Redesigning an antibody Fv against GidA: worked problems

The target is the bacterial tRNA uridine 5-carboxymethylaminomethyl modification enzyme GidA, possibly just one domain of it.

Target sequence: MVENQIKYEGYIKRQLEEIEKYRRNEDTALPSDMDYDSIKALSSEVIQKLSDHRPETIGQASRLQGVTPASISILLVYLKTYKR

Starting antibody Fv, each chain numbered sequentially from its first residue: VH: QVQLPESGPRLVKPSETLSLTCSVSGESISKKNYRWTWIRQHPGKGLEWIGNIQASGSTNYSPSLKTRLTISIDTSKNQFYLRLNSATAADTAVYYCARRGALIPPNSSEGSDEDVWGQGTTVTVSS VL: DIVMTQSPLSLPVTPGEPASISCRSSQSLVDADGINFLDWYLQKPGQSPQLLIYLASNRFSGVPDRFSGSGSGTYFTLKISRVEAEDVGVYYCMQQFQSPLTFGQGTKVEIK

Folding the sequences together gives this model.
């Protein structure tokens, strides 16, 4: 009983954290000249989609079919180190 | 392989300008939007970041050096440069150039080769 | 400026034994998405610095798995599970959370 309630509460907390992450980053800009081929962590399918569509924001990228949440997390880390 | 030899005068007189060149070989300096970086290491001391430049010409300078510092880039020569005006003995150091790209955790076991350093050049500021 | 403080500053080691170096920052290096902007470098005698660990815990290309990084916020640790003779040199932590980028004072690792 308590163990199931704790697991459920942990799941809800993680979902709320993901929602906030998307809100913070939806309008985060993607440079128009980004070299997606150099991002080794991305699959070739994701690289092709991003290179072909050239989304302007993380929000736009997240809505492309085949671009997974893992791919978005990789892009966010890249952008944070790219600008520093 | 990319190499970043530093070059320039090894002895600089006080009040004169310290000038160094980083020659990038093995790839075009404008291939990606790297941060082309100068770092120095004082005798018996640690490392100090000086500043960087991107192929666009955009610069970021250490505030402690900013008033004396110019970093420039010449993509046609595949080089970037350090100028530090009004040199003093405190500017005596080993100077490194480095290529710093974005660093991303890989999905595979392979890391990134975005962090590359030159061998360093010693510059002494003395009369 | 973010001040980076390493401990210890000198670390004599015996080959085959573990080693641990800590790094503290004067302010947090973690962003809202949980990314820690802390890197570790090794400068072997007579060489330029080489990157070991980036973003607190990721091994750079070619770095042996005996090196590991951990920590978050203001406290970080570099560990060498079994020290080898080639691991001697000066270890630096560096923050890239904000300009200016700053380094710790260095930890000199040498064979006893």
């Amino acid at each position: 009983m308590v163990e199931n309630q704790i697991k459920y509460e942990g799941y809800i907390k993680r979902q709320l954290e993901e929602i906030e992450k998307y809100r913070r980053n939806e309008d985060t800009a993607l440079p128009s000249d980004m070299d997606y081929d150099s991002i080794k962590a991305l699959s070739s399918e994701v690289i092709q989609k991003l290179s072909d569509h050239r989304p302007e924001t993380i929000g736009q990228a997240s809505r492309l079919q085949g671009v997974t949440p893992a791919s978005i997390s990789i892009l966010l880390v890249y952008l944070k180190t790219y600008k520093r | 392989q990319v190499q970043l030899p530093e070059s320039g005068p090894r002895l600089v007189k006080p009040s004169e300008t310290l000038s160094l060149t980083c020659s990038v070989s093995g790839e075009s300096i404008s291939k990606k939007n790297y941060r082309w970086t100068w770092i120095r290491q004082h005798p018996g001391k640690g490392l100090e970041w000086i500043g960087n430049i991107q192929a666009s010409g955009s610069t970021n300078y250490s505030p402690s050096l900013k008033t004396r510092l110019t970093i420039s880039i010449d993509t046609s020569k595949n080089q970037f440069y350090l100028r530090l005006n009004s040199a003093t003995a405190a500017d005596t150091a080993v100077y490194y150039c480095a290529r710093r790209g974005a660093l991303i955790p890989p999905n595979s076991s392979e890391g990134s080769d975005e962090d590359v350093w030159g061998q360093g050049t010693t510059v002494t500021v003395s009369s | 400026d973010i001040v980076m403080t390493q401990s210890p500053l000198s670390l004599p080691v015996t080959p085959g034994e573990p080693a641990s170096i800590s790094c503290r920052s004067s302010q947090s290096l973690v962003d809202a998405d949980g990314i820690n902007f802390l890197d570790w470098y090794l400068q072997k005698p007579g060489q330029s610095p080489q990157l070991l660990i980036y973003l607190a815990s990721n091994r750079f290309s070619g770095v042996p798995d005996r090196f590991s990084g951990s920590g978050s916020g203001t406290y970080f640790t570099l560990k060498i599970s079994r020290v080898e003779a080639e691991d001697v040199g000066v270890y630096y932590c560096m923050q890239q959370f904000q300009s200016p980028l700053t380094f710790g004072q260095g930890t000199k690792v040498e064979i006893k």

Every structure here, and every gain, loss or tie, is a computational estimate and not a measurement.

1. Problem. The baseline is the starting antibody, which has no trustworthy modelled pose, so nothing can be said about what heavy-chain L103, in CDR-H3, touches. The substitution is heavy-chain L103F, a larger, aromatic side chain in place of a leucine. Quick sanity check on L103F: gain, loss, or wash?

Solution. A wash, by prediction. F103 has no reliable pose either, so there are no contacts with which to explain the tie. The baseline stays as it is, with L103.

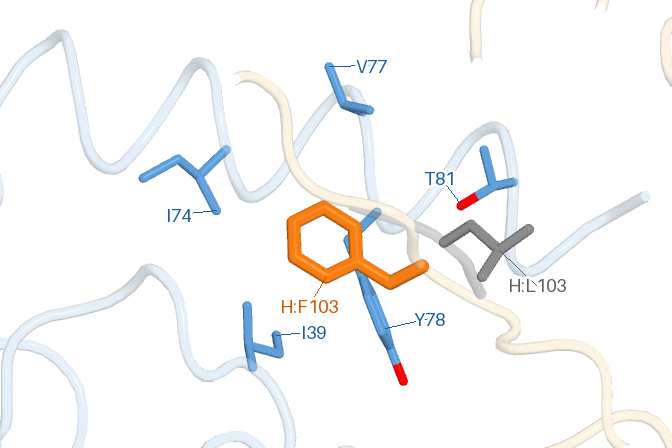
Close-up of heavy-chain L103F, with the old side chain in gray, the new one in orange and target residues I39, I74, V77, Y78 and T81 in blue. In every panel, a dashed line is a polar contact in that particular model; some don't hold up in repeat predictions, and the text doesn't count them.

2. Problem. This round pairs heavy-chain N33K, in CDR-H1, with light-chain Q96D, in CDR-L3. One adds a positive charge, the other a negative one. Neither old residue has a dependable modelled contact. If the binder carried N33K/Q96D, would its binding to the target get stronger?

Solution. No, it is predicted to weaken. The variant still lacks a reliable pose, so the contacts give no reason, and the pair cannot be split into a harmful half and a harmless one. Both substitutions are dropped.

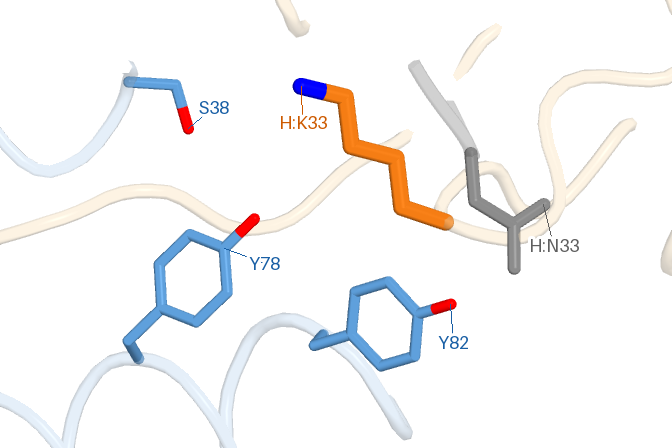
Close-up of heavy-chain N33K beside target residues S38, Y78 and Y82.

3. Problem. Two neighbors in CDR-L3 change together: light-chain Q96M swaps a polar side chain for a nonpolar one, and light-chain F97E swaps an aromatic ring for a negative charge. What the old pair touches is again unknown. Any binding benefit from Q96M/F97E?

Solution. Yes, a predicted benefit, and a plain one. The model now has a usable pose. M96 rests against target T81 and R84, and its backbone hydrogen-bonds to R84. E97 forms a salt bridge with R84, along with a backbone hydrogen bond. Opposite charges meeting at R84 probably help, though this round doesn't separate the two substitutions. Both are carried forward.

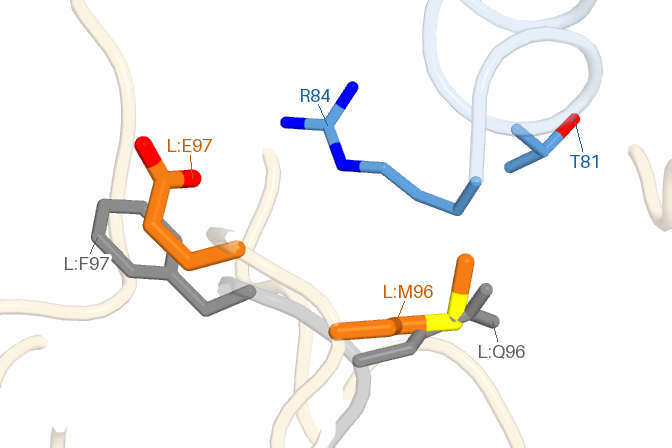
Close-up of light-chain Q96M and F97E beside target residues T81 and R84.

4. Problem. In the new baseline, heavy-chain N33 lies against target Y82, while heavy-chain P105, in CDR-H3, makes only slight contact with V77. The substitutions are N33Y, which brings in an aromatic ring, and P105G, which removes a side chain. Does the N33Y/P105G variant bind the target less well than the baseline?

Solution. No, just as well, according to the prediction. Y33 reaches both Y78 and Y82, but G105 has no lasting contact. Nearby, heavy-chain K32 leaves S38 and also moves away from the like charge of K40. The aromatic gain may be offset by the lost proline surface, but the pair can't be untangled. The baseline keeps N33 and P105.

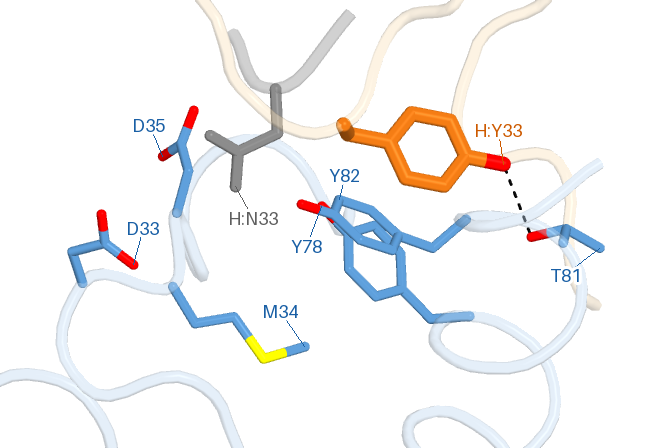
Close-up of heavy-chain N33Y beside target residues D33, M34, D35, Y78, T81 and Y82.

5. Problem. Heavy-chain N52, in CDR-H2, just grazes target R84. Light-chain F37, in CDR-L1, lies against K80 and R84. The substitutions are heavy-chain N52A, which trims a polar side chain, and light-chain F37Y, which adds a hydroxyl to the ring. Predict the direction in which N52A/F37Y shifts affinity for the target.

Solution. Downward; the computed affinity drops. The variant has no pose worth trusting, so its contacts can't show which substitution matters, or why. Neither is kept.

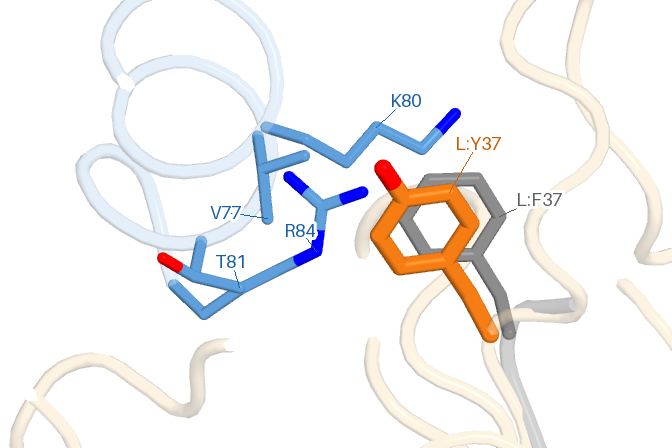
Close-up of light-chain F37Y beside target residues V77, K80, T81 and R84.

6. Problem. Light-chain E97 holds target R84 through a salt bridge and a backbone hydrogen bond. The substitution is light-chain E97Q, which is nearly the same size but uncharged. Quick check on E97Q: gain, loss, or wash?

Solution. A predicted wash. Q97 gives up the salt bridge but still hydrogen-bonds to R84. A polar partner for R84 may be enough here, even without the full charge. With no gain to bank, the baseline keeps E97.

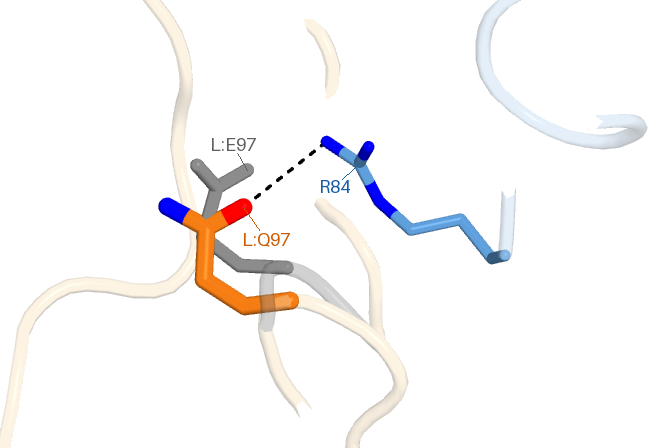
Close-up of light-chain E97Q beside target residue R84.

7. Problem. Back to heavy-chain N33, which lies against target Y82. This time the substitution is N33Q alone, the same polar group on a longer side chain. With N33Q on board, would the binder hold the target more strongly?

Solution. Yes, it is predicted to get stronger. Q33 itself has only light contact with D35, S38, Y78 and Y82. The larger change is next door: heavy-chain K32 leaves S38 and the like-charged K40, and forms a salt bridge with target D33. Heavy-chain I104 loses its contact with I74. The new charge pairing is the likeliest reason for the gain. N33Q joins the baseline.

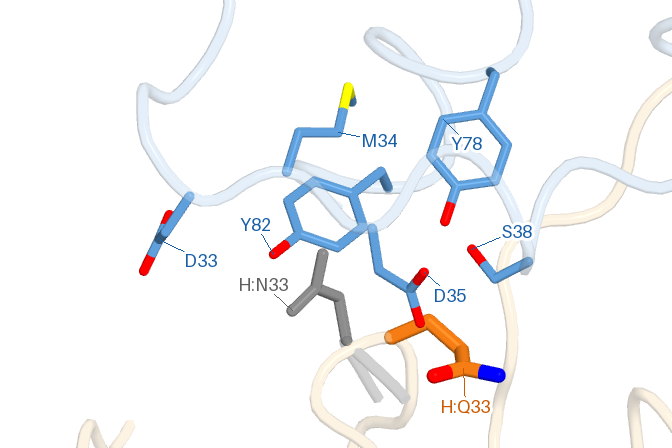
Close-up of heavy-chain N33Q beside target residues D33, M34, D35, S38, Y78 and Y82.

8. Problem. Light-chain L55, in CDR-L2, sits against target T81. The substitution is light-chain L55F, which is bulkier and aromatic. Is there any binding benefit from L55F?

Solution. None. It's a liability, with a large predicted loss. F55 still touches T81, and light-chain I35 gains contact with K80. But heavy-chain K32 loses its salt bridge with target D33, light-chain D31 loses K80, and light-chain D33 loses its hydrogen bond to N25. The extra bulk may disturb the polar contacts around it. L55 stays.

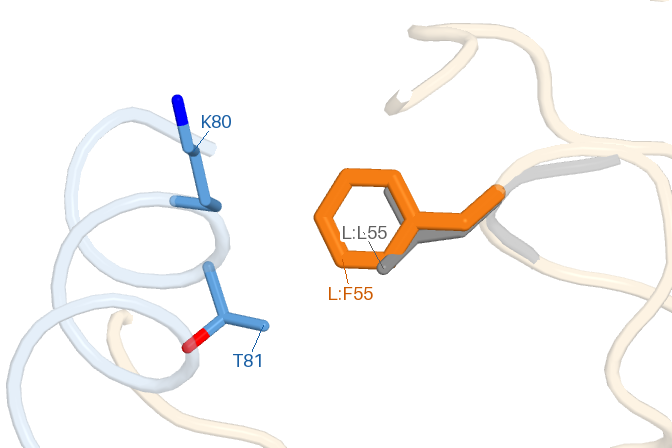
Close-up of light-chain L55F, with the old binder laid onto the new pose, beside target residues K80 and T81.

9. Problem. Light-chain I35, in CDR-L1, makes faint contact with target V77 and K80. The substitution is light-chain I35M, a longer nonpolar side chain. Does the I35M variant bind less well than the baseline?

Solution. Yes, less well, by prediction. M35 makes firmer contact with V77 and K80, and heavy-chain Q54 gains a hydrogen bond to Y82. In exchange, heavy-chain R35 loses its hydrogen bond to the backbone of K83, light-chain F37 loses R84 and light-chain M96 loses T81. The longer side chain may win its own contact at its neighbors' expense. I35 stays.

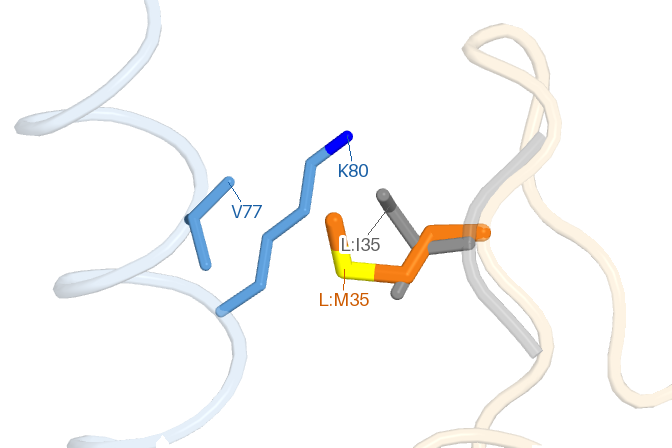
Close-up of light-chain I35M beside target residues V77 and K80.

10. Problem. Heavy-chain E110, late in CDR-H3, has no lasting contact with the target. The substitution is heavy-chain E110Y, which trades a negative charge for an aromatic ring. Which way should E110Y shift affinity?

Solution. Downward; affinity is expected to fall. Yet Y110 hydrogen-bonds to the backbone of target S38 and lies against I39 and K40, while heavy-chain I104 gains I74. The contacts only improve, so they don't explain the loss. E110 remains in the baseline.

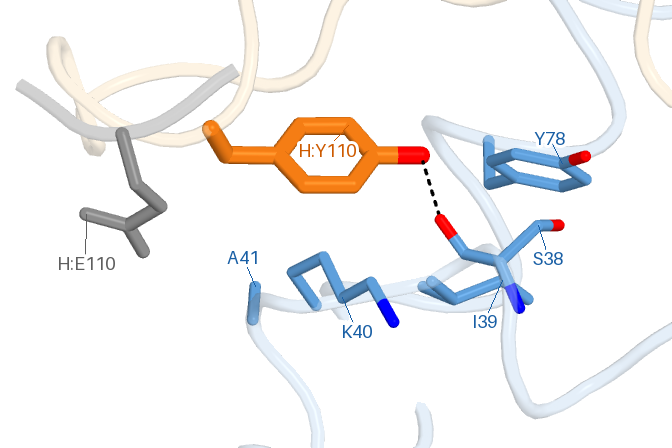
Close-up of heavy-chain E110Y beside target residues S38, I39, K40, A41 and Y78.

11. Problem. Light-chain E97 again, with its salt bridge and backbone hydrogen bond to target R84. The substitution is light-chain E97M, similar in length but nonpolar. Gain, loss, or wash?

Solution. A predicted loss. M97 only skims R84. Light-chain D31 also loses K80 and light-chain M96 loses T81, while heavy-chain Q54 gains a hydrogen bond to Y82. A nonpolar side chain offers R84 neither charge nor polarity, which probably matters, since the polar E97Q breaks even. E97 stays.

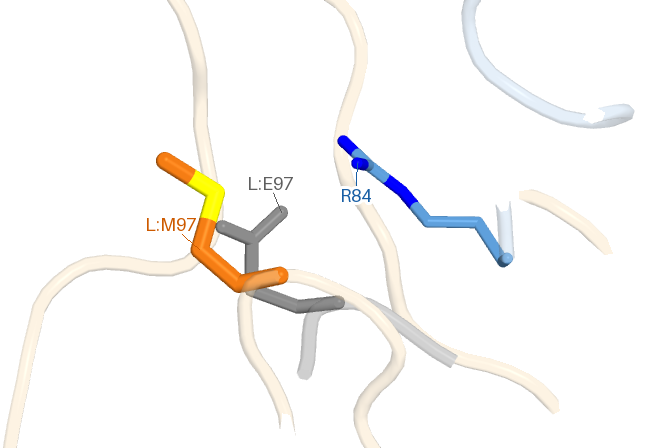
Close-up of light-chain E97M beside target residue R84.

12. Problem. Heavy-chain A102, in CDR-H3, lies against target Y78, T81 and Y82. The substitution is heavy-chain A102P, a somewhat larger nonpolar residue. Would A102P make binding stronger?

Solution. Yes, much stronger, by prediction. P102 touches the same three residues. Light-chain I35 gains K80, and light-chain M96 loses its backbone hydrogen bond to R84. Proline's extra nonpolar surface may help, but contacts this similar don't account for so large a gain. A102P joins the baseline.

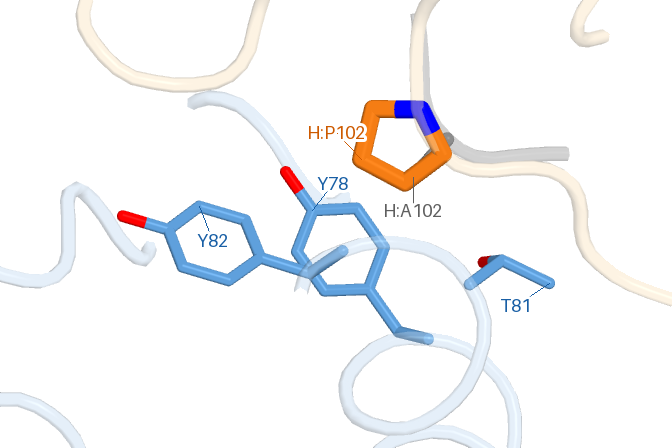
Close-up of heavy-chain A102P beside target residues Y78, T81 and Y82.

13. Problem. The backbone of heavy-chain L103 hydrogen-bonds to target T81, and light-chain F37 lies against K80 and R84. The substitutions are heavy-chain L103F and light-chain F37D. Any benefit from the pair?

Solution. None; a large predicted loss. F103 keeps the backbone hydrogen bond and adds contact with T81 and R84, but D37 only brushes K83. The whole pose shifts: heavy-chain R100 moves up against the like-charged R84, and I104 gains I39, while heavy-chain Q33 loses Y82, heavy-chain P102 loses T81 and light-chain D31 loses K80. Losing the aromatic surface at position 37 is a plausible cause, not an isolated one. Neither substitution is kept.

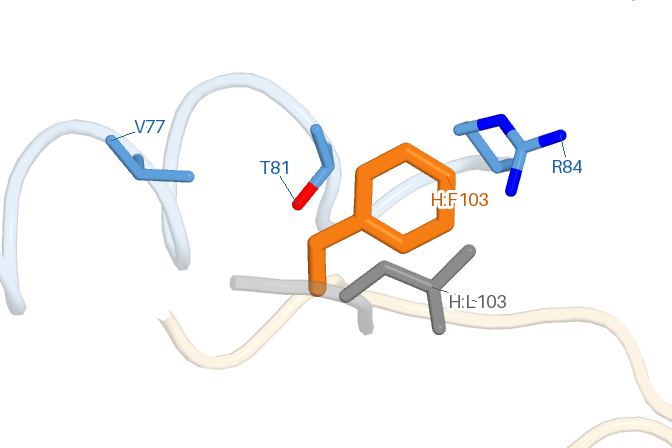
Close-up of heavy-chain L103F beside target residues V77, T81 and R84.

14. Problem. Heavy-chain R100 grazes target R84, and heavy-chain S109 has no lasting contact; both are in CDR-H3. The substitutions are R100N, which removes a positive charge, and S109Y, which adds an aromatic ring. Is the R100N/S109Y variant a poorer binder than the baseline?

Solution. Yes, poorer, by prediction. Neither N100 nor Y109 finds a lasting contact. Elsewhere, heavy-chain R35 gains K83 and light-chain M96 gains R84, while heavy-chain Q33 loses Y82, light-chain D31 loses K80 and light-chain F37 loses R84. Why these neighbors move is unclear. R100 and S109 stay.

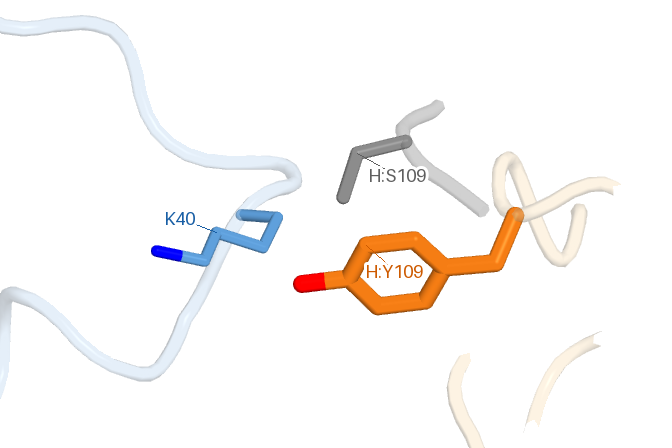
Close-up of heavy-chain S109Y, with the old binder laid onto the new pose, beside target residue K40.

15. Problem. The side chain of heavy-chain R35, in CDR-H1, hydrogen-bonds to the backbone of target Y82 and K83 and lies against R84. The backbone of heavy-chain L103 hydrogen-bonds to T81. The substitutions are R35E, which reverses a charge, and L103V, which shortens a nonpolar side chain. Predict the direction of the shift in affinity.

Solution. Downward, and far; the modelled affinity falls sharply and no reliable pose remains. The shorter, oppositely charged glutamate probably can't replace arginine's contacts, though L103V may contribute. Both are rejected.

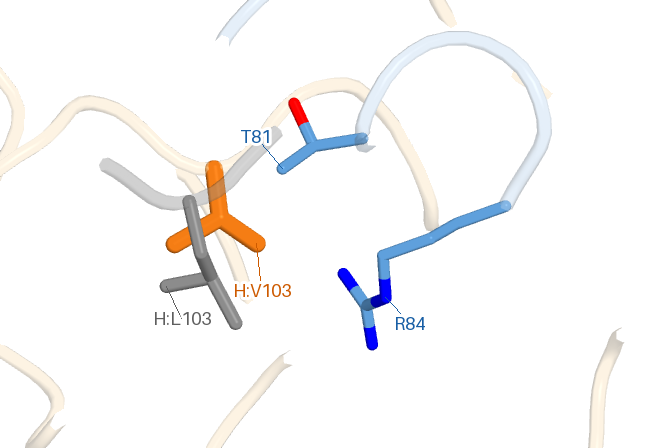
Close-up of heavy-chain L103V beside target residues T81 and R84.

The overall best is therefore the baseline from round 12: the starting antibody plus heavy-chain N33Q/A102P and light-chain Q96M/F97E. It is predicted to be far better than the start, with moderate confidence in its interface.

Final antibody: VH: QVQLPESGPRLVKPSETLSLTCSVSGESISKKQYRWTWIRQHPGKGLEWIGNIQASGSTNYSPSLKTRLTISIDTSKNQFYLRLNSATAADTAVYYCARRGPLIPPNSSEGSDEDVWGQGTTVTVSS VL: DIVMTQSPLSLPVTPGEPASISCRSSQSLVDADGINFLDWYLQKPGQSPQLLIYLASNRFSGVPDRFSGSGSGTYFTLKISRVEAEDVGVYYCMQMEQSPLTFGQGTKVEIK

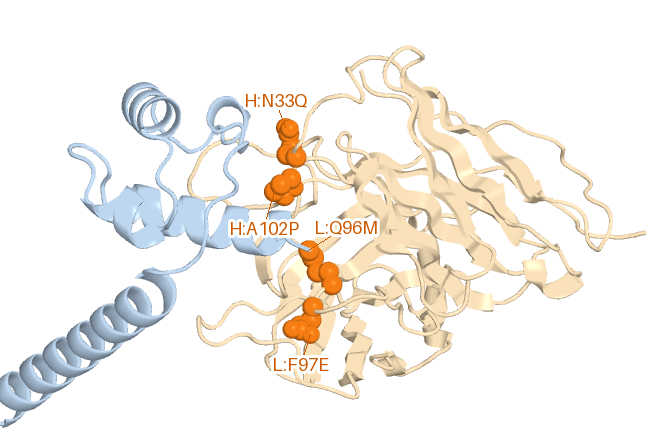
The whole final complex, with the target in pale blue, the binder in pale orange and the side chains that differ from the start as orange spheres.

What does this target want from a binder? The predictions favor matching its many positive charges. Light-chain position 97 should be acidic, or at least polar, to hold R84; methionine there is disfavored. Light-chain D31 and D33 face K21, R24 and K80, and look worth keeping, though neither is tested. In the other direction, heavy-chain K32 suits target D33, and glutamine at heavy-chain 33 accompanies that pairing. Heavy-chain R35 appears valuable for its grip on the backbone of Y82 and K83, although its only test also changes L103.

The nonpolar and aromatic parts call for fit more than bulk. Proline is favored at heavy-chain 102, against Y78, T81 and Y82. Heavy-chain I104 and P105 cover I74, V77 and Y78. Light-chain I35 and L55 are best left alone, since larger or longer replacements lose contacts elsewhere. An aromatic phenylalanine at light-chain 37 is the safer choice beside K80 and R84, but both of its replacements come with a second substitution. Light-chain M96 suits T81, though its benefit is never separated from that of E97.

Finally, a new contact is no guarantee: heavy-chain E110Y and light-chain I35M both gain contacts of their own and are still predicted to bind less well. Check what the neighbors lose before trusting what a new side chain gains.